# Designing a minibinder against RimM

The target is ribosome maturation factor RimM from an unclassified Hydrogenobaculum, possibly a single domain of it: MNDDRVIIGKFLSTFGLKGDLEVVFEFEEDIDFYIKNLKQIYLQNKQTKEFKAFNVTFKKHQNKVLCHIKGIDTVEMAKSFCNATIFASSKDLPRKEETVFLFELFGKKVKLDSGEELGRLTNVFKYANKDYLEIDFGKYIIPAEEPFLIKLDKDQIILSKDYILDLKS

The starting binder has 81 residues: GVKVIISRLDEQGRIVEEITLEEIEDEDARIFVKLVRYFARKFYDENTSRSEKARDLRYITFQQQRLEQLGYDADYADDPN

Here is the predicted structure of the unmutated complex.
């Protein structure tokens, strides 16, 4: 057990009567890898931070991904696993290049070119084939493009006051 | 609805005490907790697709990791009642 435990997903709900659980993985492109290769997961005790290993199988079923935990064969037994965060040993996972760009921006202060603070970036989303910045949990929705967006990098998020002023009313 | 429980952590990452959002003095940590709550609500929304849930889960996990570095835990679950 020399490898780090890495979060890979979460149990969402029970499925069927035989102890299966619906799972959501963080990276959907890895589903086929998990079905073929991943036989052991870990769950963490929240109080002690200790990990317990479980032998599992995964399968696709219609539009869902299901997990069966060895020895968990009834819906009553499976219920205690709902909402649990799923960990795996890093040695058991496909290797990935780290791309932690967008997540680092959430929570950063957003300023106008005047120096006035507008709020904090809380989300970025696509609508009608355009990207948008969500400020302060929806208080402002600003197109992530010129002429509204002046600067967006790790250090600063700056928007044009002239184009944003009408949105504050 | 979605419930978020906030706790202080010790140096080993173990839960010491449950706290309120108002008890967090670090402004960034308070925002990270709010982001956990915000994306957890999206994650549990019945109209959210599986791919959207996967994305929301990654966003939540990142905020939880930032919180752990600051000495906090933010746990979340769907409370159907």
């Amino acid at each position: 057990m020399n490898d780090d435990r890495v979060i890979i997903g979460k149990f969402l709900s029970t499925f069927g009567l035989k102890g299966d659980l619906e799972v959501v993985f963080e990276f959907e492109e890895d589903i086929d890898f998990y079905i073929k290769n991943l036989k052991q997961i870990y769950l963490q005790n929240k109080q002690t931070k200790e990990f317990k290993a479980f032998n599992v199988t995964f399968k696709k079923h219609q539009n869902k991904v299901l997990c069966h935990i060895k020895g968990i064969d009834t819906v009553e037994m499976a219920k205690s696993f709902c909402n649990a965060t799923i960990f795996a040993s890093s040695k058991d996972l496909p290797r990935k290049e780290e791309t932690v760009f967008l997540f680092e921006l959430f929570g950063k202060k957003v300023k106008l070119d005047s120096g006035e603070e507008l709020g904090r970036l809380t989300n970025v989303f696509k609508y009608a084939n355009k990207d948008y910045l969500e400020i302060d949990f929806g208080k402002y929705i600003i197109p992530a493009e010129e002429p509204f967006l002046i600067k967006l990098d790790k250090d600063q998020i700056i928007l044009s006051k002239d184009y944003i002023l009408d949105l504050k009313s | 609805g979605v419930k978020v429980i906030i706790s202080r952590l010790d140096e080993q990452g173990r839960i010491v005490e449950e706290i309120t959002l108002e008890e967090i003095e670090d402004e960034d940590a308070r925002i990270f907790v709010k982001l956990v709550r915000y994306f957890a609500r999206k994650f549990y929304d019945e109209n959210t697709s599986r791919s959207e849930k996967a994305r929301d889960l990654r966003y939540i996990t990142f905020q939880q990791q930032r919180l752990e570095q600051l000495g906090y835990d933010a746990d979340y679950a769907d409370d159907p009642n």

The binder's first helix lies against RimM's Phe106, Arg120 and Phe137. Its second helix runs past RimM's Glu26, Glu28 and Phe103, and its third strand meets RimM's Lys10, Lys46 and Asn83.

All structures and outcomes here are computed by a model, and none is measured experimentally. Each round makes substitutions in the working design, the best binder so far, and is compared with it.

## Round 1

What happens with Ile15 to Val, Phe62 to Tyr and Asp78 to Tyr?

The predicted effect is neutral, so none is kept. In a binder loop, the shorter Val15 stops packing against RimM's Lys46 but adds a backbone hydrogen bond with its Gln47. Tyr62 covers the same residues as phenylalanine, and Tyr78's backbone bonds to RimM's Asn83.

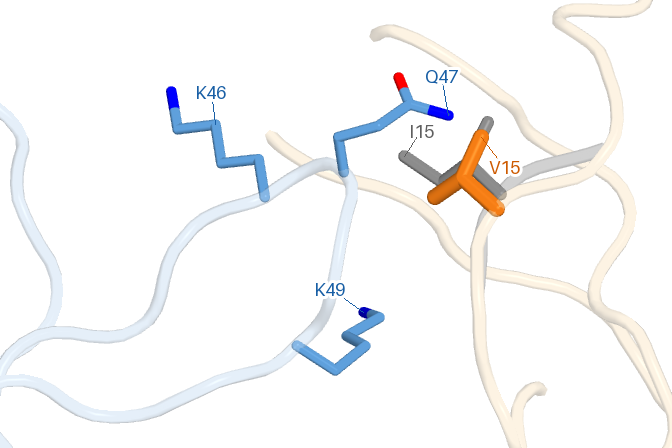
Ile15 to Val beside RimM's Lys46, Gln47 and Lys49, with the old side chain gray, the new one orange and target residues blue. In every panel, a dashed line is a polar contact in that particular model; the description keeps to bonds found in a majority of the models.

## Round 2

How does the binder fare with Lys42 to Arg, Tyr76 to Phe and Asp78 to Tyr?

The predicted effect is positive, and all three enter the working design. On the third strand, Phe76 still packs against RimM's Lys10 and now bonds to it through the backbone, as Tyr78 does to RimM's Asn83. Arg42, like the lysine, only grazes the target. A better anchored strand may help, but both bonds also appear in the neutral first round.

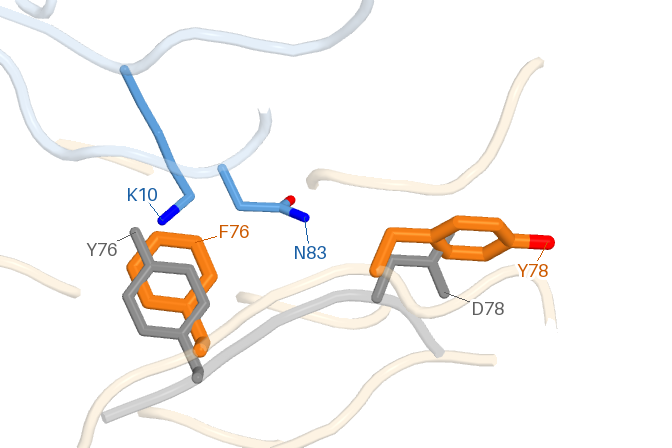
Tyr76 to Phe and Asp78 to Tyr with RimM's Lys10 and Asn83.

## Round 3

What follows from Leu35 to Lys, Phe43 to Pro and Ala54 to Lys?

The predicted effect is strongly negative, and the model cannot place the binder reliably. In the working design, Leu35 rests on RimM's Phe106, Thr122 and Phe137, Phe43 on its Lys10, Leu12 and Val24, and Ala54 on its Glu26. Charge in a hydrophobic patch, proline in a helix or crowding at position 54 could each be responsible.

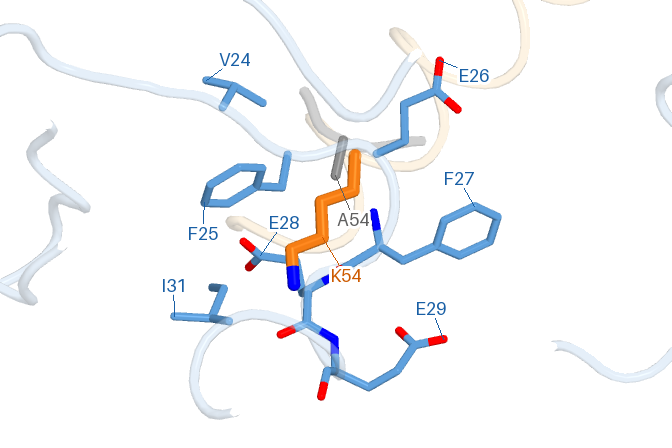
Ala54 to Lys, laid onto the earlier pose, near RimM's Val24 through Glu29.

## Round 4

What about Lys53 to His, Arg58 to Lys, Phe62 to Met and Ala77 to Thr?

Again the predicted effect is strongly negative, with no dependable binding arrangement. Arg58 normally bonds to the backbone of RimM's Glu26 and packs against its Phe27, while Phe62 covers its Phe103 and Glu104. Lysine and methionine lack the flat surfaces of those side chains, which may matter, though the other two substitutions could contribute.

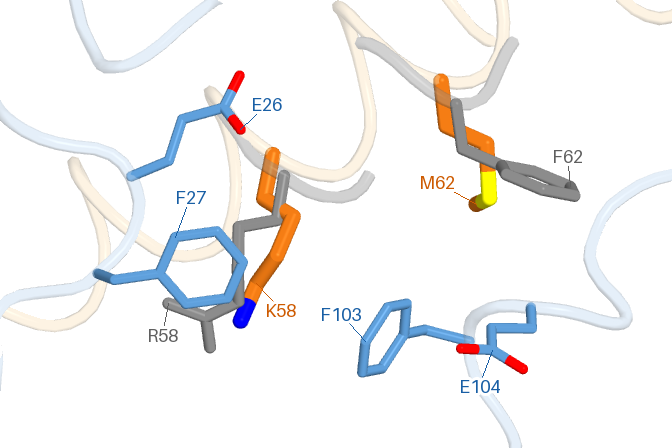
Arg58 to Lys and Phe62 to Met with RimM's Glu26, Phe27, Phe103 and Glu104.

## Round 5

What do Ile15 to Val and Phe62 to Tyr do as a pair?

Their predicted effect is neutral, and the working design stands. Val15 draws back from RimM's Lys46 and Gln47, while Tyr62 preserves the ring's contacts, its hydroxyl adding no hydrogen bond.

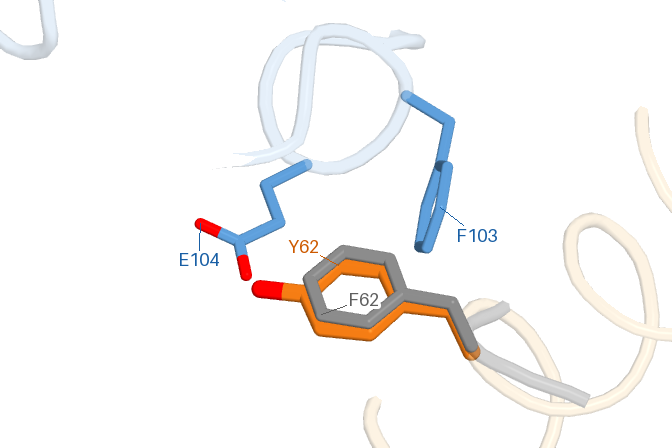
Phe62 to Tyr against RimM's Phe103 and Glu104.

## Round 6

What is the result of Arg50 to Asp and Lys53 to Arg, both in the second helix?

The predicted effect is negative. Arg50 forms a salt bridge with RimM's Glu28, bonds to the backbone of its Asn63 and packs against its Val65. Short, acidic aspartate does none of this. Arg53 retains lysine's contact with RimM's Val24, so position 50 is the likelier cause.

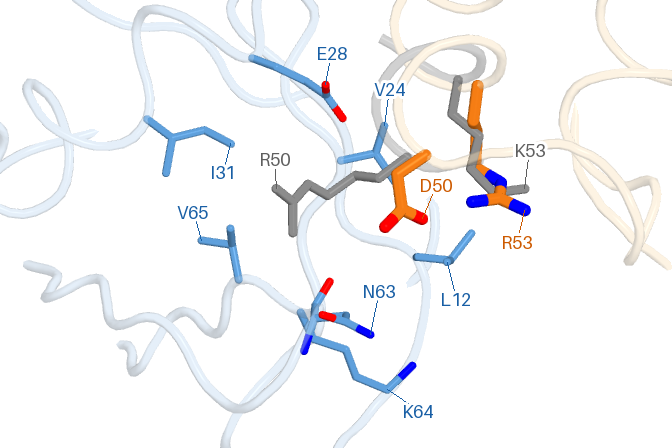
Arg50 to Asp and Lys53 to Arg near RimM's Val24, Glu28, Asn63 and Val65.

## Round 7

How do Phe32 to Ile and Arg50 to Glu turn out?

This pair's predicted effect is negative. Glu50 gives up arginine's contacts and sits near RimM's Glu22, where like charges probably repel. Ile32 loses only a marginal contact with RimM's Phe106.

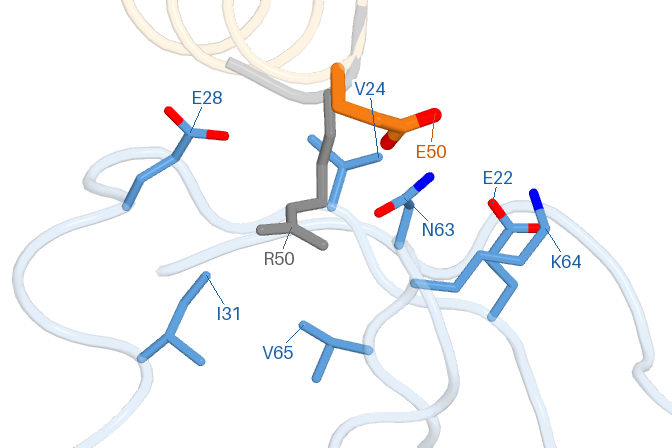
Arg50 to Glu near RimM's Glu22, Glu28 and Asn63.

## Round 8

What comes of Gln12 to Lys, Ile31 to Phe, Tyr59 to Ala and Phe62 to Tyr?

The predicted effect is positive, and all four are carried forward. In the first helix, Ile31 packs only against RimM's Arg120, whereas the broader Phe31 also reaches its Gly107, Thr122 and Phe137. Ala59 gives up RimM's Phe106, but the binder's Arg55 now bonds to RimM's Asn123 and Val124, perhaps using the freed space. Tyr62 adds RimM's Val100, and Lys12 makes no lasting contact. Fuller packing is a plausible explanation, though no substitution is tested alone.

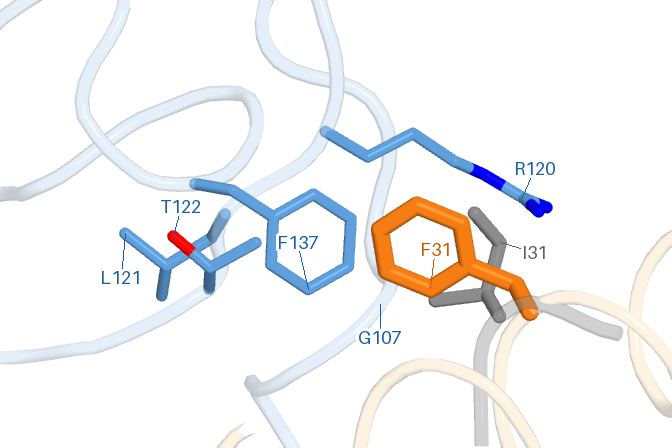
Ile31 to Phe among RimM's Gly107, Arg120, Thr122 and Phe137.

## Round 9

Where do Glu27 to Asp, Arg50 to Ala and Arg66 to Glu lead?

They have a negative predicted effect. Ala50 loses the salt bridge to RimM's Glu28, and Glu66 loses arginine's hydrogen bonds to the backbone of RimM's Glu104 and Phe106. Neither new side chain can donate such bonds. Position 27 stays peripheral.

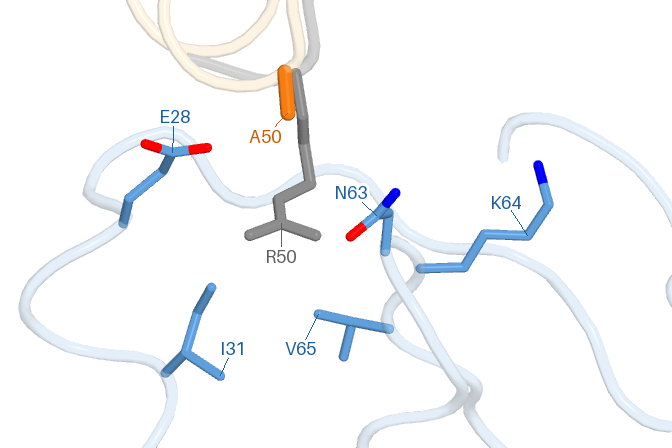
Arg50 to Ala near RimM's Glu28, Asn63 and Val65.

## Round 10

What happens with Val2 to Thr and Ile15 to Val?

Here the predicted effect is positive, and both join the working design. Val15 keeps packing against RimM's Lys46 and adds a backbone hydrogen bond with it, while the binder's Arg14 settles against RimM's Gln47 and Lys49. Thr2 lies off the interface. The loop seems to fit better, but Val15 also features in two neutral rounds, so context or Thr2 may matter.

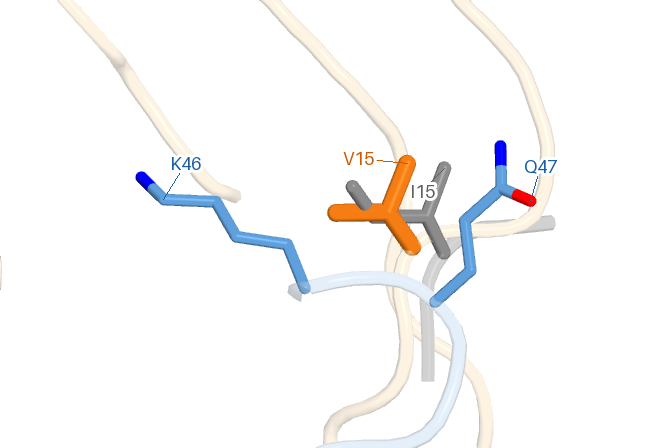
Ile15 to Val beside RimM's Lys46 and Gln47.

## Round 11

How does the design respond to Phe31 to Asn, Ala54 to Asn, Thr61 to Phe and Tyr78 to Thr?

The predicted effect is strongly negative. Small, polar Asn31 largely vacates the patch that the ring fills. Phe61 packs more widely but loses threonine's hydrogen bond to RimM's Glu26. Asn54 gains a bond to RimM's Phe25 backbone and Thr78 keeps its own backbone bond, apparently without making up the loss.

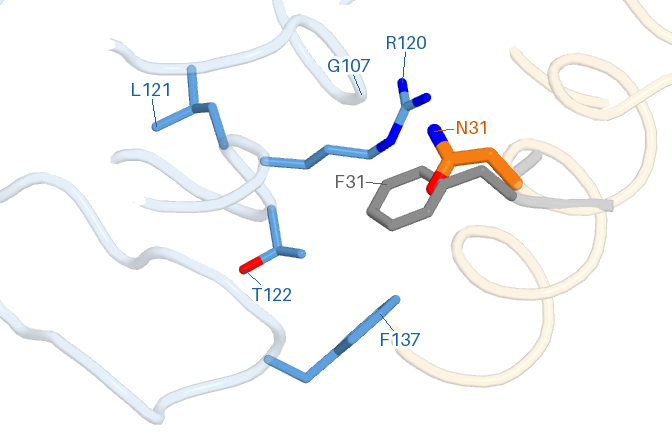
Phe31 to Asn among RimM's Gly107, Arg120, Thr122 and Phe137.

## Round 12

What about Phe31 to Ser, Phe39 to Val, Thr61 to Ile and Phe76 to Glu?

The predicted effect is strongly negative, leaving the binder's placement uncertain. Three packing rings disappear, including Phe39 from RimM's Phe106 and Asn123, and isoleucine lacks the hydroxyl that bonds to RimM's Glu26. Any of these losses could contribute.

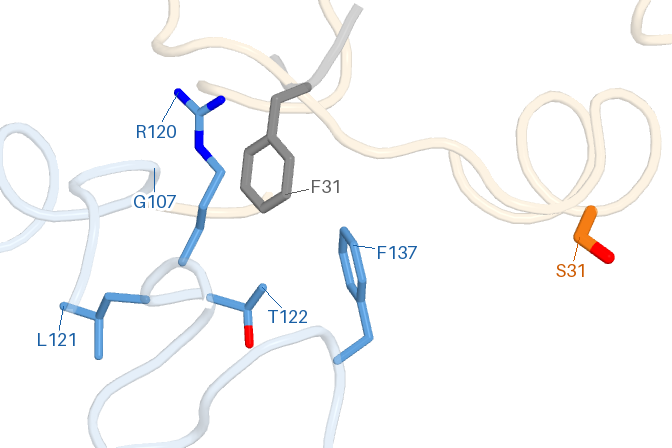
Phe31 to Ser, laid onto the earlier pose, near RimM's Gly107, Arg120, Thr122 and Phe137.

## Round 13

What follows from Leu35 to Ile, Arg50 to Gln, Ala59 to Tyr and Tyr62 to Trp?

Together, their predicted effect is negative. Uncharged Gln50 forms no salt bridge, and Ile35 loses RimM's Thr122. Tyr59 regains RimM's Phe106, but the binder's Arg55 loses its bond to RimM's Asn123, consistent with competition for space. Trp62 trades RimM's Val100 for a bond to its Glu104 backbone.

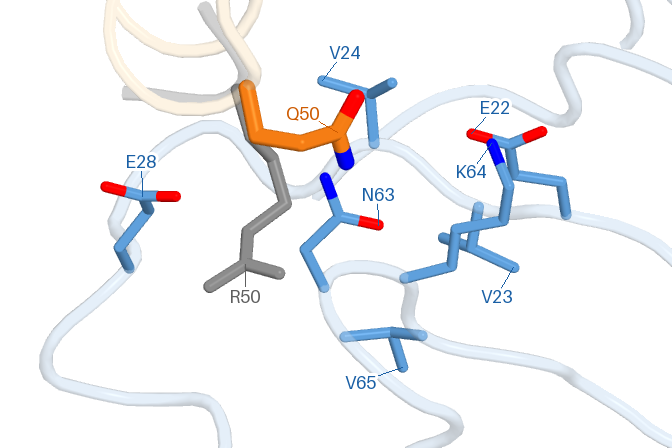
Arg50 to Gln near RimM's Glu22, Val24, Glu28 and Asn63.

## Round 14

What do Phe31 to Ile, Arg42 to Lys, Thr61 to Ser and Phe76 to Tyr do?

The predicted effect is negative. Ile31 again packs only against RimM's Arg120, suggesting that hydrophobicity without the ring's reach is insufficient. Ser61 misses the bond to RimM's Glu26 despite its hydroxyl, and the loop at positions 14 and 15 loosens. Positions 42 and 76 keep their contacts.

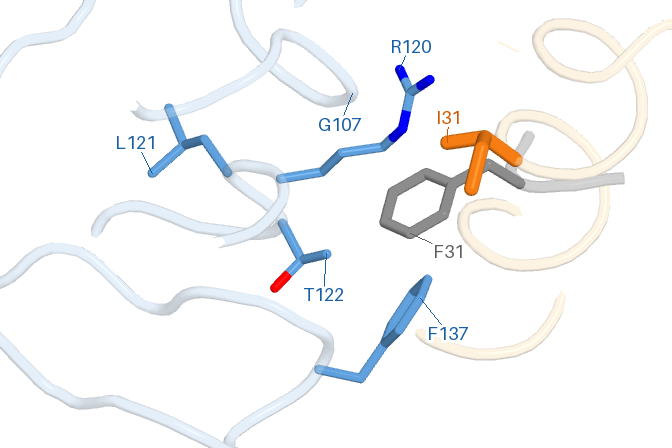
Phe31 to Ile among RimM's Gly107, Arg120, Thr122 and Phe137.

## Round 15

How do Lys34 to Leu, Phe43 to Trp, Arg50 to His and Tyr62 to Ile fare?

A negative effect is predicted. Leu34, Trp43 and Ile62 keep their predecessors' partners. His50 hydrogen bonds to RimM's Glu28 but, shorter and mostly uncharged, loses the salt bridge and the bond to RimM's Asn63, probably the main cost.

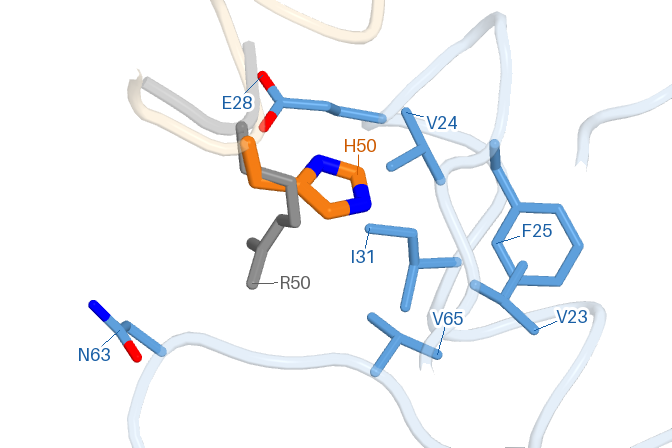
Arg50 to His near RimM's Val24, Glu28 and Asn63.

## Round 16

What results from Glu27 to Lys, Arg50 to Tyr, Gln63 to Glu and Ala77 to Thr?

The predicted effect is negative. Tyr50 packs against RimM's Val24, Glu28, Ile31 and Val65 and bonds to its Phe25 backbone, yet offers no positive charge. Glu63 loses glutamine's bond to RimM's Phe103 backbone. Thr77 gains one to RimM's Asn83, and Lys27 remains marginal. The added contacts seem not to replace those lost.

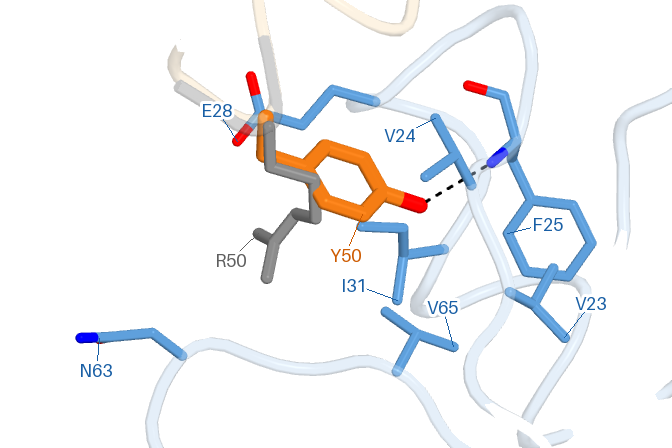
Arg50 to Tyr among RimM's Val24, Phe25, Glu28, Ile31 and Val65.

## Round 17

What happens with Asp10 to Asn, Arg50 to Gln, Tyr62 to Phe and Phe76 to Tyr?

The predicted effect is strongly negative. Gln50 again only brushes the target, Phe62 loses RimM's Val100, and the loop at positions 14 and 15 sheds contacts. Asn10 is off the interface and Tyr76 keeps its partner. The contacts do not clearly explain why the drop exceeds round 13's.

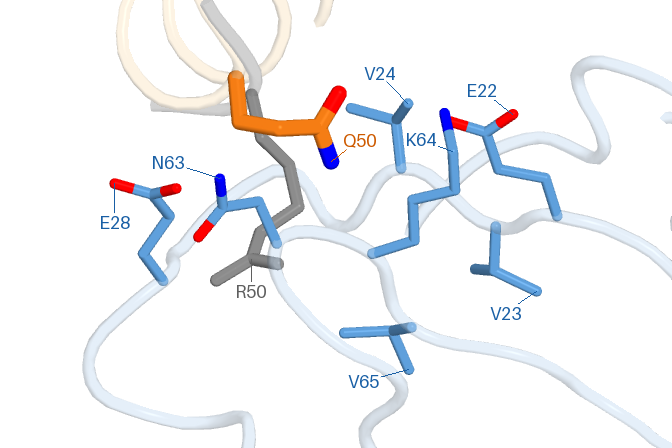
Arg50 to Gln near RimM's Glu22, Val24, Glu28 and Asn63.

## The resulting design

The best design carries the substitutions of rounds 2, 8 and 10, and is predicted to be far better than the start, with a confidently modelled interface: GTKVIISRLDEKGRVVEEITLEEIEDEDARFFVKLVRYFARRFYDENTSRSEKARDLRAITYQQQRLEQLGYDADFAYDPN

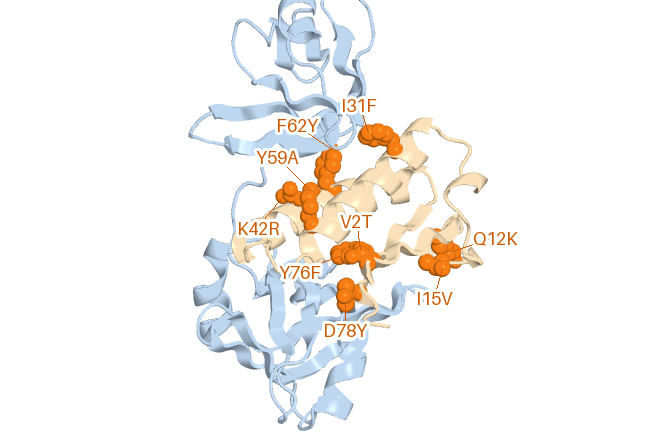
The final complex, with RimM pale blue, the binder pale orange and side chains that differ from the start as orange spheres.

## What RimM wants from a binder

Because substitutions come in groups, these preferences are inferences. On the binder's first helix, the predictions favor an aromatic ring at position 31, spanning RimM's Arg120 and Phe137, with hydrophobic Leu35, Phe39 and Phe43 alongside.

On the second helix, they favor arginine at position 50, facing RimM's Glu28: every variant replacing it fares worse, whether with an acidic, small, polar or aromatic residue. They also support keeping Arg58, Thr61, Gln63 and Arg66 as hydrogen bond donors, a small residue at 59 and a ring at 62 against RimM's Phe103. At the edge, the favored design uses backbone bonds from Val15, Phe76 and Tyr78 to RimM's Lys46, Lys10 and Asn83.

The predictions argue against acidic side chains near RimM's Glu22 and Glu28, smaller or charged replacements for the first helix's hydrophobic residues, proline in that helix, and extra bulk bought at the cost of a salt bridge or hydrogen bond.